Target, the CDI immunity protein domain-containing protein from Paenibacillus (possibly a single domain of it): MDYDNEKNRKMVLSYYKVLGDDRFLTILDSYSKAEGYGVEAVWCVFAHEFKSWEEDYFGDTGVIYFFDYPIVPEEESVILDNEVFIKYLKEASAEYLTRHPDQLATVEDYIIRIEKEFVSN

Starting binder, an antibody Fv with heavy and light variable domains: VH: QVQLVQSGAEVKKPGASVKVSCKASGYYLRHYSAHWVRQAPGQGLEWMGRITAILGLLKYAPRLQDRVTMTRDTSTSTVYMELSSLRSEDTAVYYCARSPEREPPGEYWGQGTTVTVSS VL: DVVMTQSPLSLPVTLGQPASISCKSSQSVLNDDGINFLNWFQQRPGQSPRRLIYEASNRDSGVPDRFSGSGSGTDFTLKISRVEAEDVGVYYCMQHKYDPYTFGQGTRLEIK

The site on the target combined acidic loops with a hydrophobic patch. Glu54, Glu55 and Asp56 formed one acidic group, and Asp68 and Glu75 another. Strand residues Trp43, Val45, Ile64 and Phe66 supplied nonpolar surface, along with Phe50 in a loop. The starting antibody engaged the site mostly through its heavy chain, while the light chain gathered around target Trp53.

Residues were numbered sequentially along each chain, not by an antibody convention. All structures were computer models, and all effects on binding were predicted from them, not measured.

Step 1 made the replacement heavy R102W in CDR-H3. The variant's predicted affinity came out far behind that of the starting design. Heavy Arg102 had hydrogen-bonded to the backbone of target Glu49 and rested against target Phe50 and Glu54. With tryptophan, the complex could not be modelled reliably. The rigid double ring may have been too bulky for a place that a flexible arginine could fit. The starting design remained the incumbent, the best design so far.

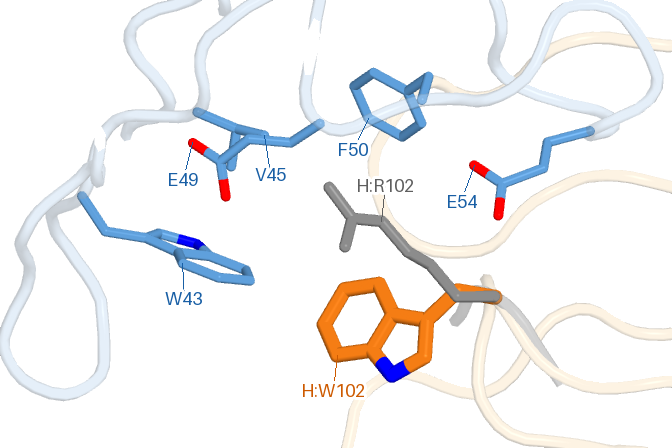
Heavy R102W laid onto the earlier pose near target Glu49, Phe50 and Glu54, with the old side chain gray, the new one orange and target residues blue. Throughout, dashed lines are the polar contacts of just the one model drawn; the text goes by what most predictions agree on, which may be fewer bonds.

Under light N31G, in step 2, the predicted affinity moved sharply downward. Light Asn31 in CDR-L1 had lain against target Trp53, together with light Asp33, Ile35 and Phe37. No dependable binding arrangement emerged for the variant. Glycine removed the side chain and allowed more backbone freedom, either of which could have loosened the loop's hold on the indole. Asparagine was kept.

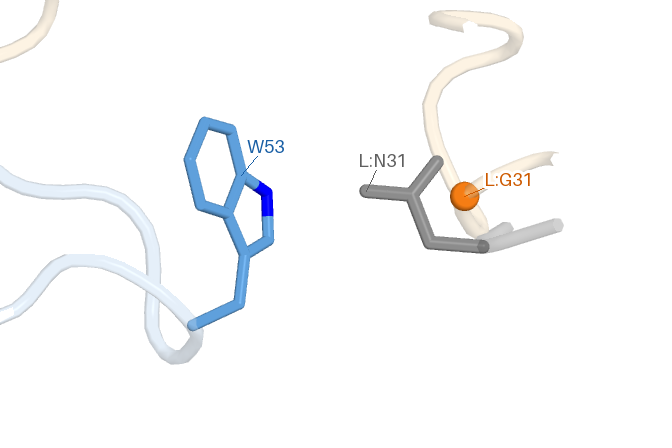
Light N31G beside target Trp53.

Step 3, heavy L55E in CDR-H2, was entered as a prediction of much worse binding. Heavy Leu55 had hydrogen-bonded through its backbone to target Asp56 and touched target Asp56, Phe58 and Ile64. The glutamate variant's placement was uncertain, but a likely difficulty was that a carboxylate would sit beside both nonpolar groups and another acid. The incumbent stood.

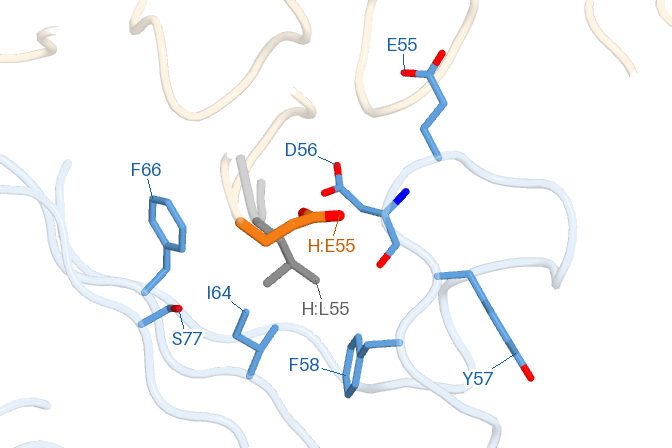
Heavy L55E laid onto the earlier pose, with target Asp56, Phe58 and Ile64.

For heavy L55Y, in step 4, the computed strength of binding shrank, though less severely than with glutamate. This variant also lacked a trustworthy model. Tyrosine offered hydrophobic surface without adding a charge near target Asp56, which may explain the milder loss, but its long, flat side chain probably suited target Phe58 and Ile64 less well than leucine had. Leucine stayed.

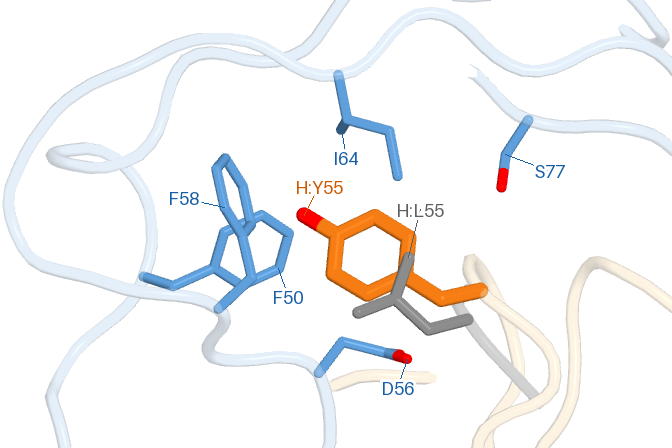
Heavy L55Y among target Phe50, Asp56, Phe58 and Ile64.

Step 5 introduced heavy R102H, and its predicted affinity came out ahead of the incumbent's. Histidine kept arginine's hydrogen bond to the backbone of target Glu49 and its contact with target Phe50 and Glu54. It also packed against that Glu49 and hydrogen-bonded to Glu54. A compact polar ring appeared to fit this spot well.

Elsewhere, heavy Tyr28 met target Glu40 and Asp68, heavy Arg30 reached target Glu75, and heavy Thr74 lost its hydrogen bond to target Asp68, so the gain may not have been wholly local. The variant became the incumbent.

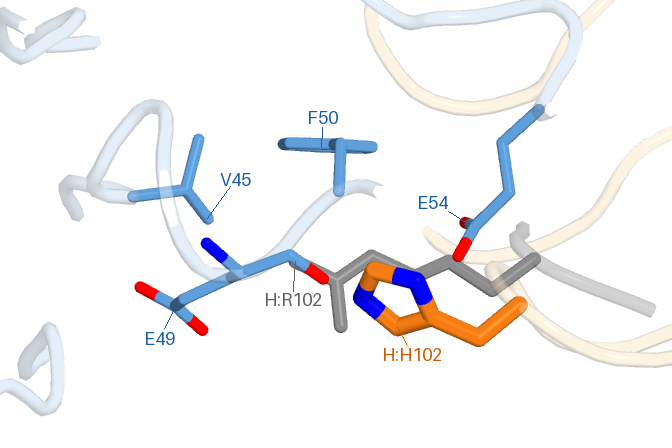
Heavy R102H with target Val45, Glu49, Phe50 and Glu54.

Under heavy R30W, in step 6, the modelled affinity fell steeply. In the incumbent, this CDR-H1 arginine formed salt bridges with target Asp68 and Glu75 and lay along target Trp43 and Phe66. Tryptophan might have suited the aromatic neighbours, but it had no charge to offer the acids, and the variant found no convincing position on the target. It was set aside.

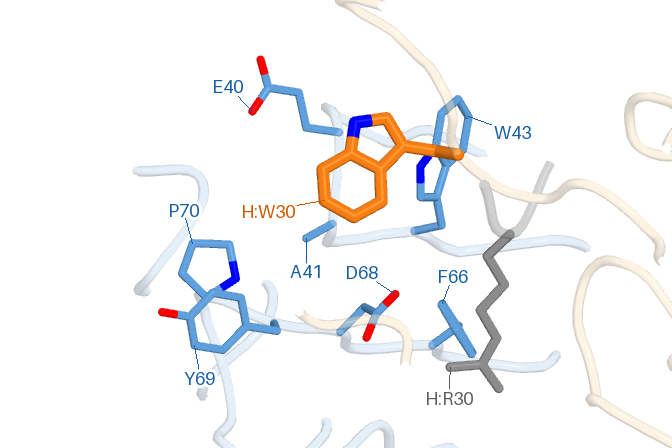
Heavy R30W near target Trp43, Phe66 and Asp68.

Step 7, heavy H31F in CDR-H1, was annotated from the prediction as probably a better binder. Heavy His31 had contacted target Trp43, whereas phenylalanine reached both target Trp43 and Phe66. A larger, nonpolar ring plausibly covered this aromatic patch more completely.

Heavy Arg30 also gained a hydrogen bond to the backbone of target Phe67, heavy Ile54 met target Ile64, and heavy Arg72 packed against target Glu75. Heavy Arg30 and Ile54 both left target Trp43, and heavy Tyr28 left target Glu40. H31F was carried forward with R102H.

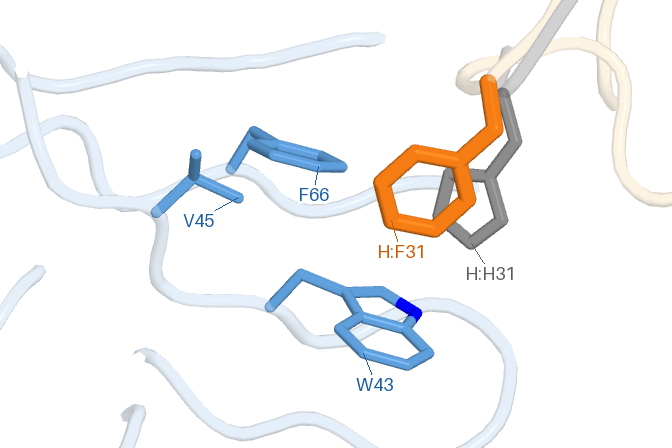
Heavy H31F with target Trp43, Val45 and Phe66.

For heavy T52H, in step 8, the expected strength of binding shrank greatly. Heavy Thr52 in CDR-H2 had touched target Glu55 and hydrogen-bonded to target Asp56, the same acid held by the backbone of heavy residues 53 to 55. Histidine gave no reliable complex. Its ring probably crowded this close arrangement and could not stand in for a short hydroxyl side chain. The incumbent was unchanged.

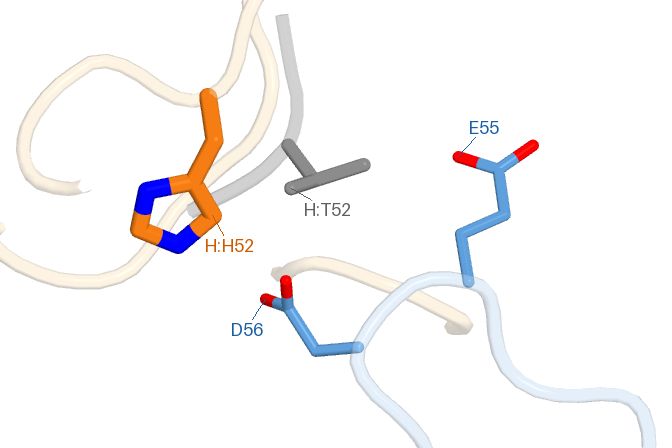
Heavy T52H laid onto the earlier pose beside target Glu55 and Asp56.

Step 9 restored arginine with heavy H102R, and the computed affinity came out far behind the incumbent's. Arginine formed a salt bridge with target Glu54 and a hydrogen bond to the backbone of target Glu49, but gave up histidine's packing against target Glu49 and Phe50. Heavy Arg30 lost its bond to the target Phe67 backbone, and the contacts of heavy Ile54 and Leu55 shifted. As in step 5, close fit seemed to matter more here than complementary charge. Histidine was retained.

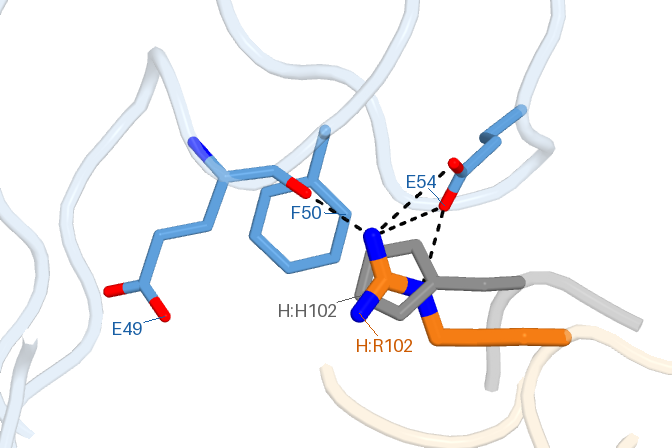
Heavy H102R with target Glu49, Phe50 and Glu54.

Under heavy R30P, in step 10, the predicted affinity dropped a long way. Proline could reproduce neither the salt bridges to target Asp68 and Glu75 nor the hydrogen bond to the target Phe67 backbone. Its ring may also have distorted CDR-H1, although the model was too uncertain to show this. Arginine remained.

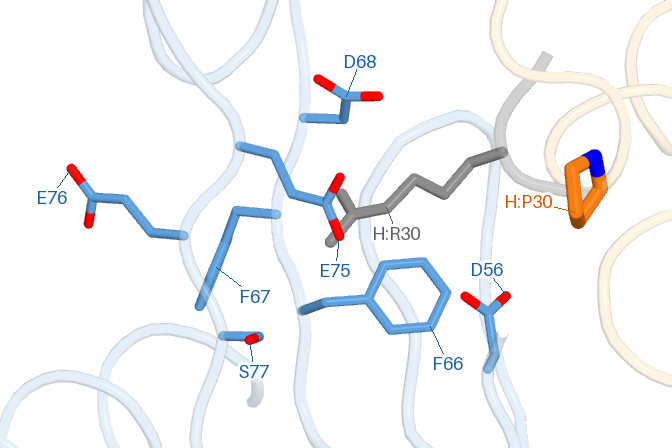
Heavy R30P near target Phe66, Phe67, Asp68 and Glu75.

Step 11, heavy I54L in CDR-H2, was logged as probably neutral for predicted binding. Leucine kept the backbone hydrogen bond to target Asp56 and the contacts with target Phe50, Ile64 and Phe66, while trading target Val45 for packing against target Asp56 and Phe58. Heavy Arg30 lost its salt bridge and packing with target Asp68. The hydrophobic patch apparently accepted either isomer, with gains and losses perhaps cancelling. The incumbent kept isoleucine.

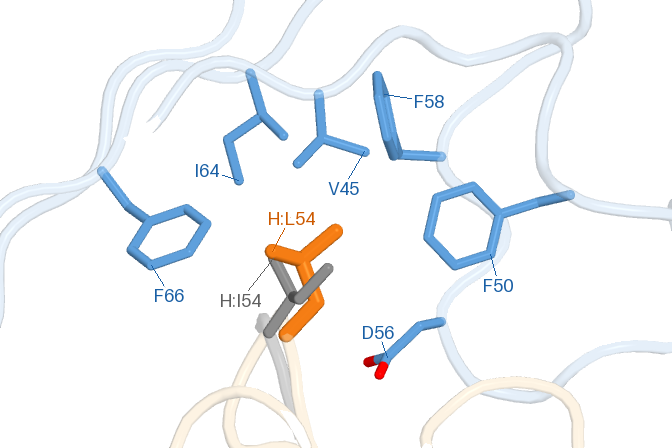
Heavy I54L among target Val45, Phe50, Asp56, Phe58, Ile64 and Phe66.

For heavy E101Q in CDR-H3, at step 12, the modelled strength of binding diminished. Heavy Glu101 had rested on target Phe50 and Asp56, with its charge close to those of target Glu54 and Asp56. Glutamine removed that apparent repulsion but only grazed target Phe50. Heavy Ile54 shifted its packing from target Val45 to Asp56, and heavy His102 gained a bond to the target Glu49 backbone. Lost packing may have outweighed the electrostatic relief, though the contacts did not fully explain the result. Glutamate stayed.

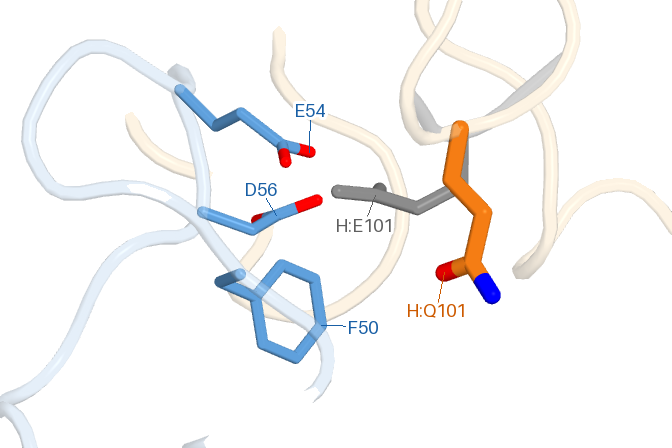
Heavy E101Q with target Phe50, Glu54 and Asp56.

In step 13, the predicted affinity of heavy R30N came out far behind the incumbent's. Asparagine could still donate hydrogen bonds, but it was neutral and probably too short to span target Asp68 and Glu75 as arginine had. No credible bound structure was obtained. Polarity alone seemed insufficient, and the replacement was dropped.

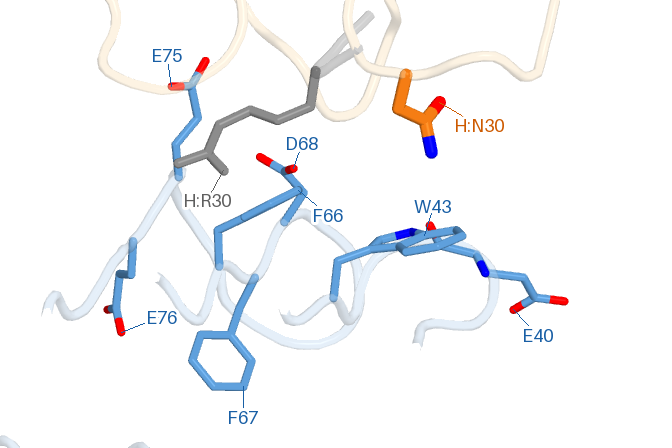
Heavy R30N laid onto the earlier pose near target Phe66, Phe67, Asp68 and Glu75.

Under heavy T52S, in step 14, the computed affinity moved upward. Serine preserved the hydrogen bond to target Asp56 while giving up threonine's methyl group and its contact with target Glu55. Heavy Leu55 gained contact with target Ile64, heavy Arg30 hydrogen-bonded to target Ser77, and heavy His102 bonded to the target Glu49 backbone. Against this, heavy Ile54 left target Val45 and light Tyr101 lost its hydrogen bond to target Glu55.

Read alongside T52H, the result suggested a tight space where a smaller hydroxyl side chain let the surrounding loops settle. This variant became the incumbent.

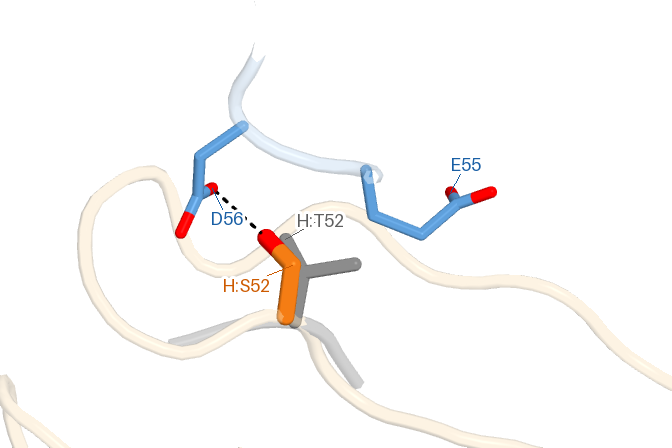
Heavy T52S beside target Glu55 and Asp56.

Step 15, heavy A53W in CDR-H2, was noted as a probable large loss in predicted binding. Heavy Ala53 had contributed a backbone hydrogen bond to target Asp56. With tryptophan there, the antibody could not be placed with any assurance. The added bulk probably kept the loop from approaching that acid, so even a backbone contact could depend on side-chain size. Alanine was kept.

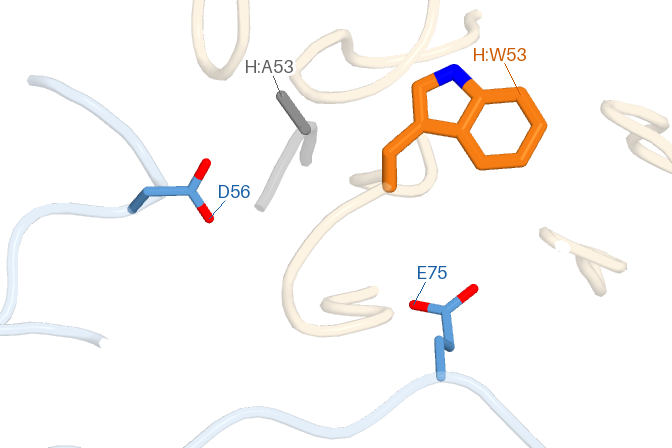
Heavy A53W with target Asp56 and Glu75.

For heavy R30V, in step 16, the expected strength of binding shrank drastically. By then, heavy Arg30 bridged target Asp68 and Glu75, lay against target Phe66, and hydrogen-bonded to target Ser77 and the backbones of target Phe67 and Glu76. A short, nonpolar valine side chain could supply none of the polar links, which probably accounted for the loss, though its binding geometry stayed unresolved. The incumbent held.

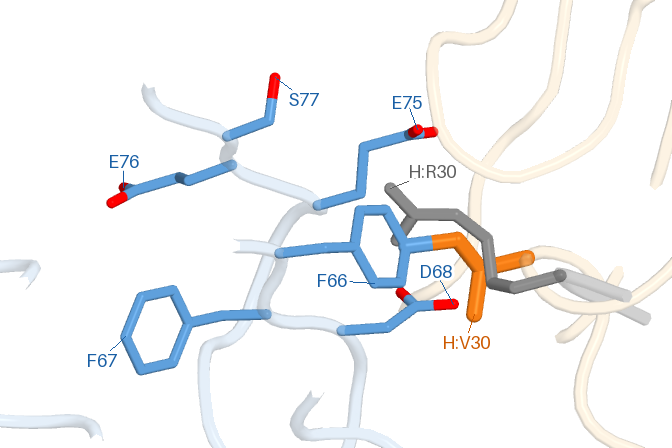
Heavy R30V near target Phe66, Phe67, Asp68, Glu75, Glu76 and Ser77.

The best design of the series was the step 14 variant, carrying heavy H31F, T52S and R102H with an unchanged light chain. Its predicted binding ranked far above that of the start, and its interface was modelled with confidence.

Final sequence: VH: QVQLVQSGAEVKKPGASVKVSCKASGYYLRFYSAHWVRQAPGQGLEWMGRISAILGLLKYAPRLQDRVTMTRDTSTSTVYMELSSLRSEDTAVYYCARSPEHEPPGEYWGQGTTVTVSS VL: DVVMTQSPLSLPVTLGQPASISCKSSQSVLNDDGINFLNWFQQRPGQSPRRLIYEASNRDSGVPDRFSGSGSGTDFTLKISRVEAEDVGVYYCMQHKYDPYTFGQGTRLEIK

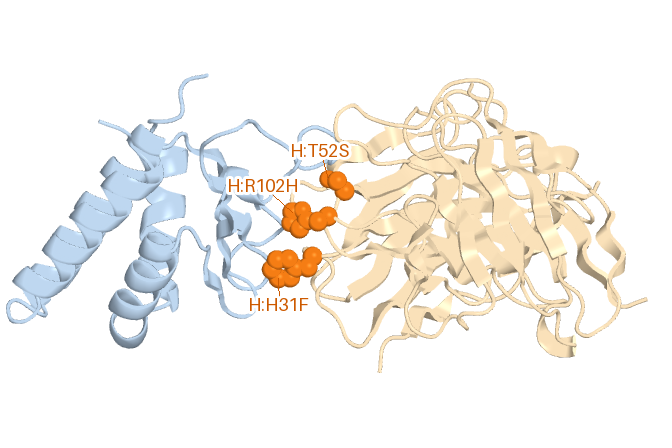
The whole final complex, with the target pale blue, the binder pale orange and the side chains that differ from the start as orange spheres.

Overall, the predictions favored a binder that met the target's acids with well-placed polar groups and covered the hydrophobic patch with side chains of matching size. In CDR-H1 this meant arginine at heavy 30, with the reach and charge for target Asp68 and Glu75, and phenylalanine at heavy 31 over target Trp43 and Phe66. In CDR-H2 it meant small residues, heavy Ser52 and Ala53, at target Asp56, followed by isoleucine or leucine at heavy 54 and leucine at heavy 55. In CDR-H3 it meant heavy Glu101 and His102 against target Phe50.

Light Ile35 and Phe37 covered target Trp53, and light Asn31 was preferred to glycine, although it made no direct contact in the final model. Heavy Tyr28 on the aromatic patch, and the salt bridges from heavy Arg50 and Arg72 to target Glu55 and Glu75 respectively, also belonged to the interface but were never varied.

The predictions disfavored removing heavy Arg30, adding bulk at heavy 52 or 53, placing glutamate or tyrosine at heavy 55, and putting tryptophan at heavy 102. They also argued against choosing by charge alone: acidic as the site was, both arginine at heavy 102 and glutamine at heavy 101 fared worse than the residues that packed more fully.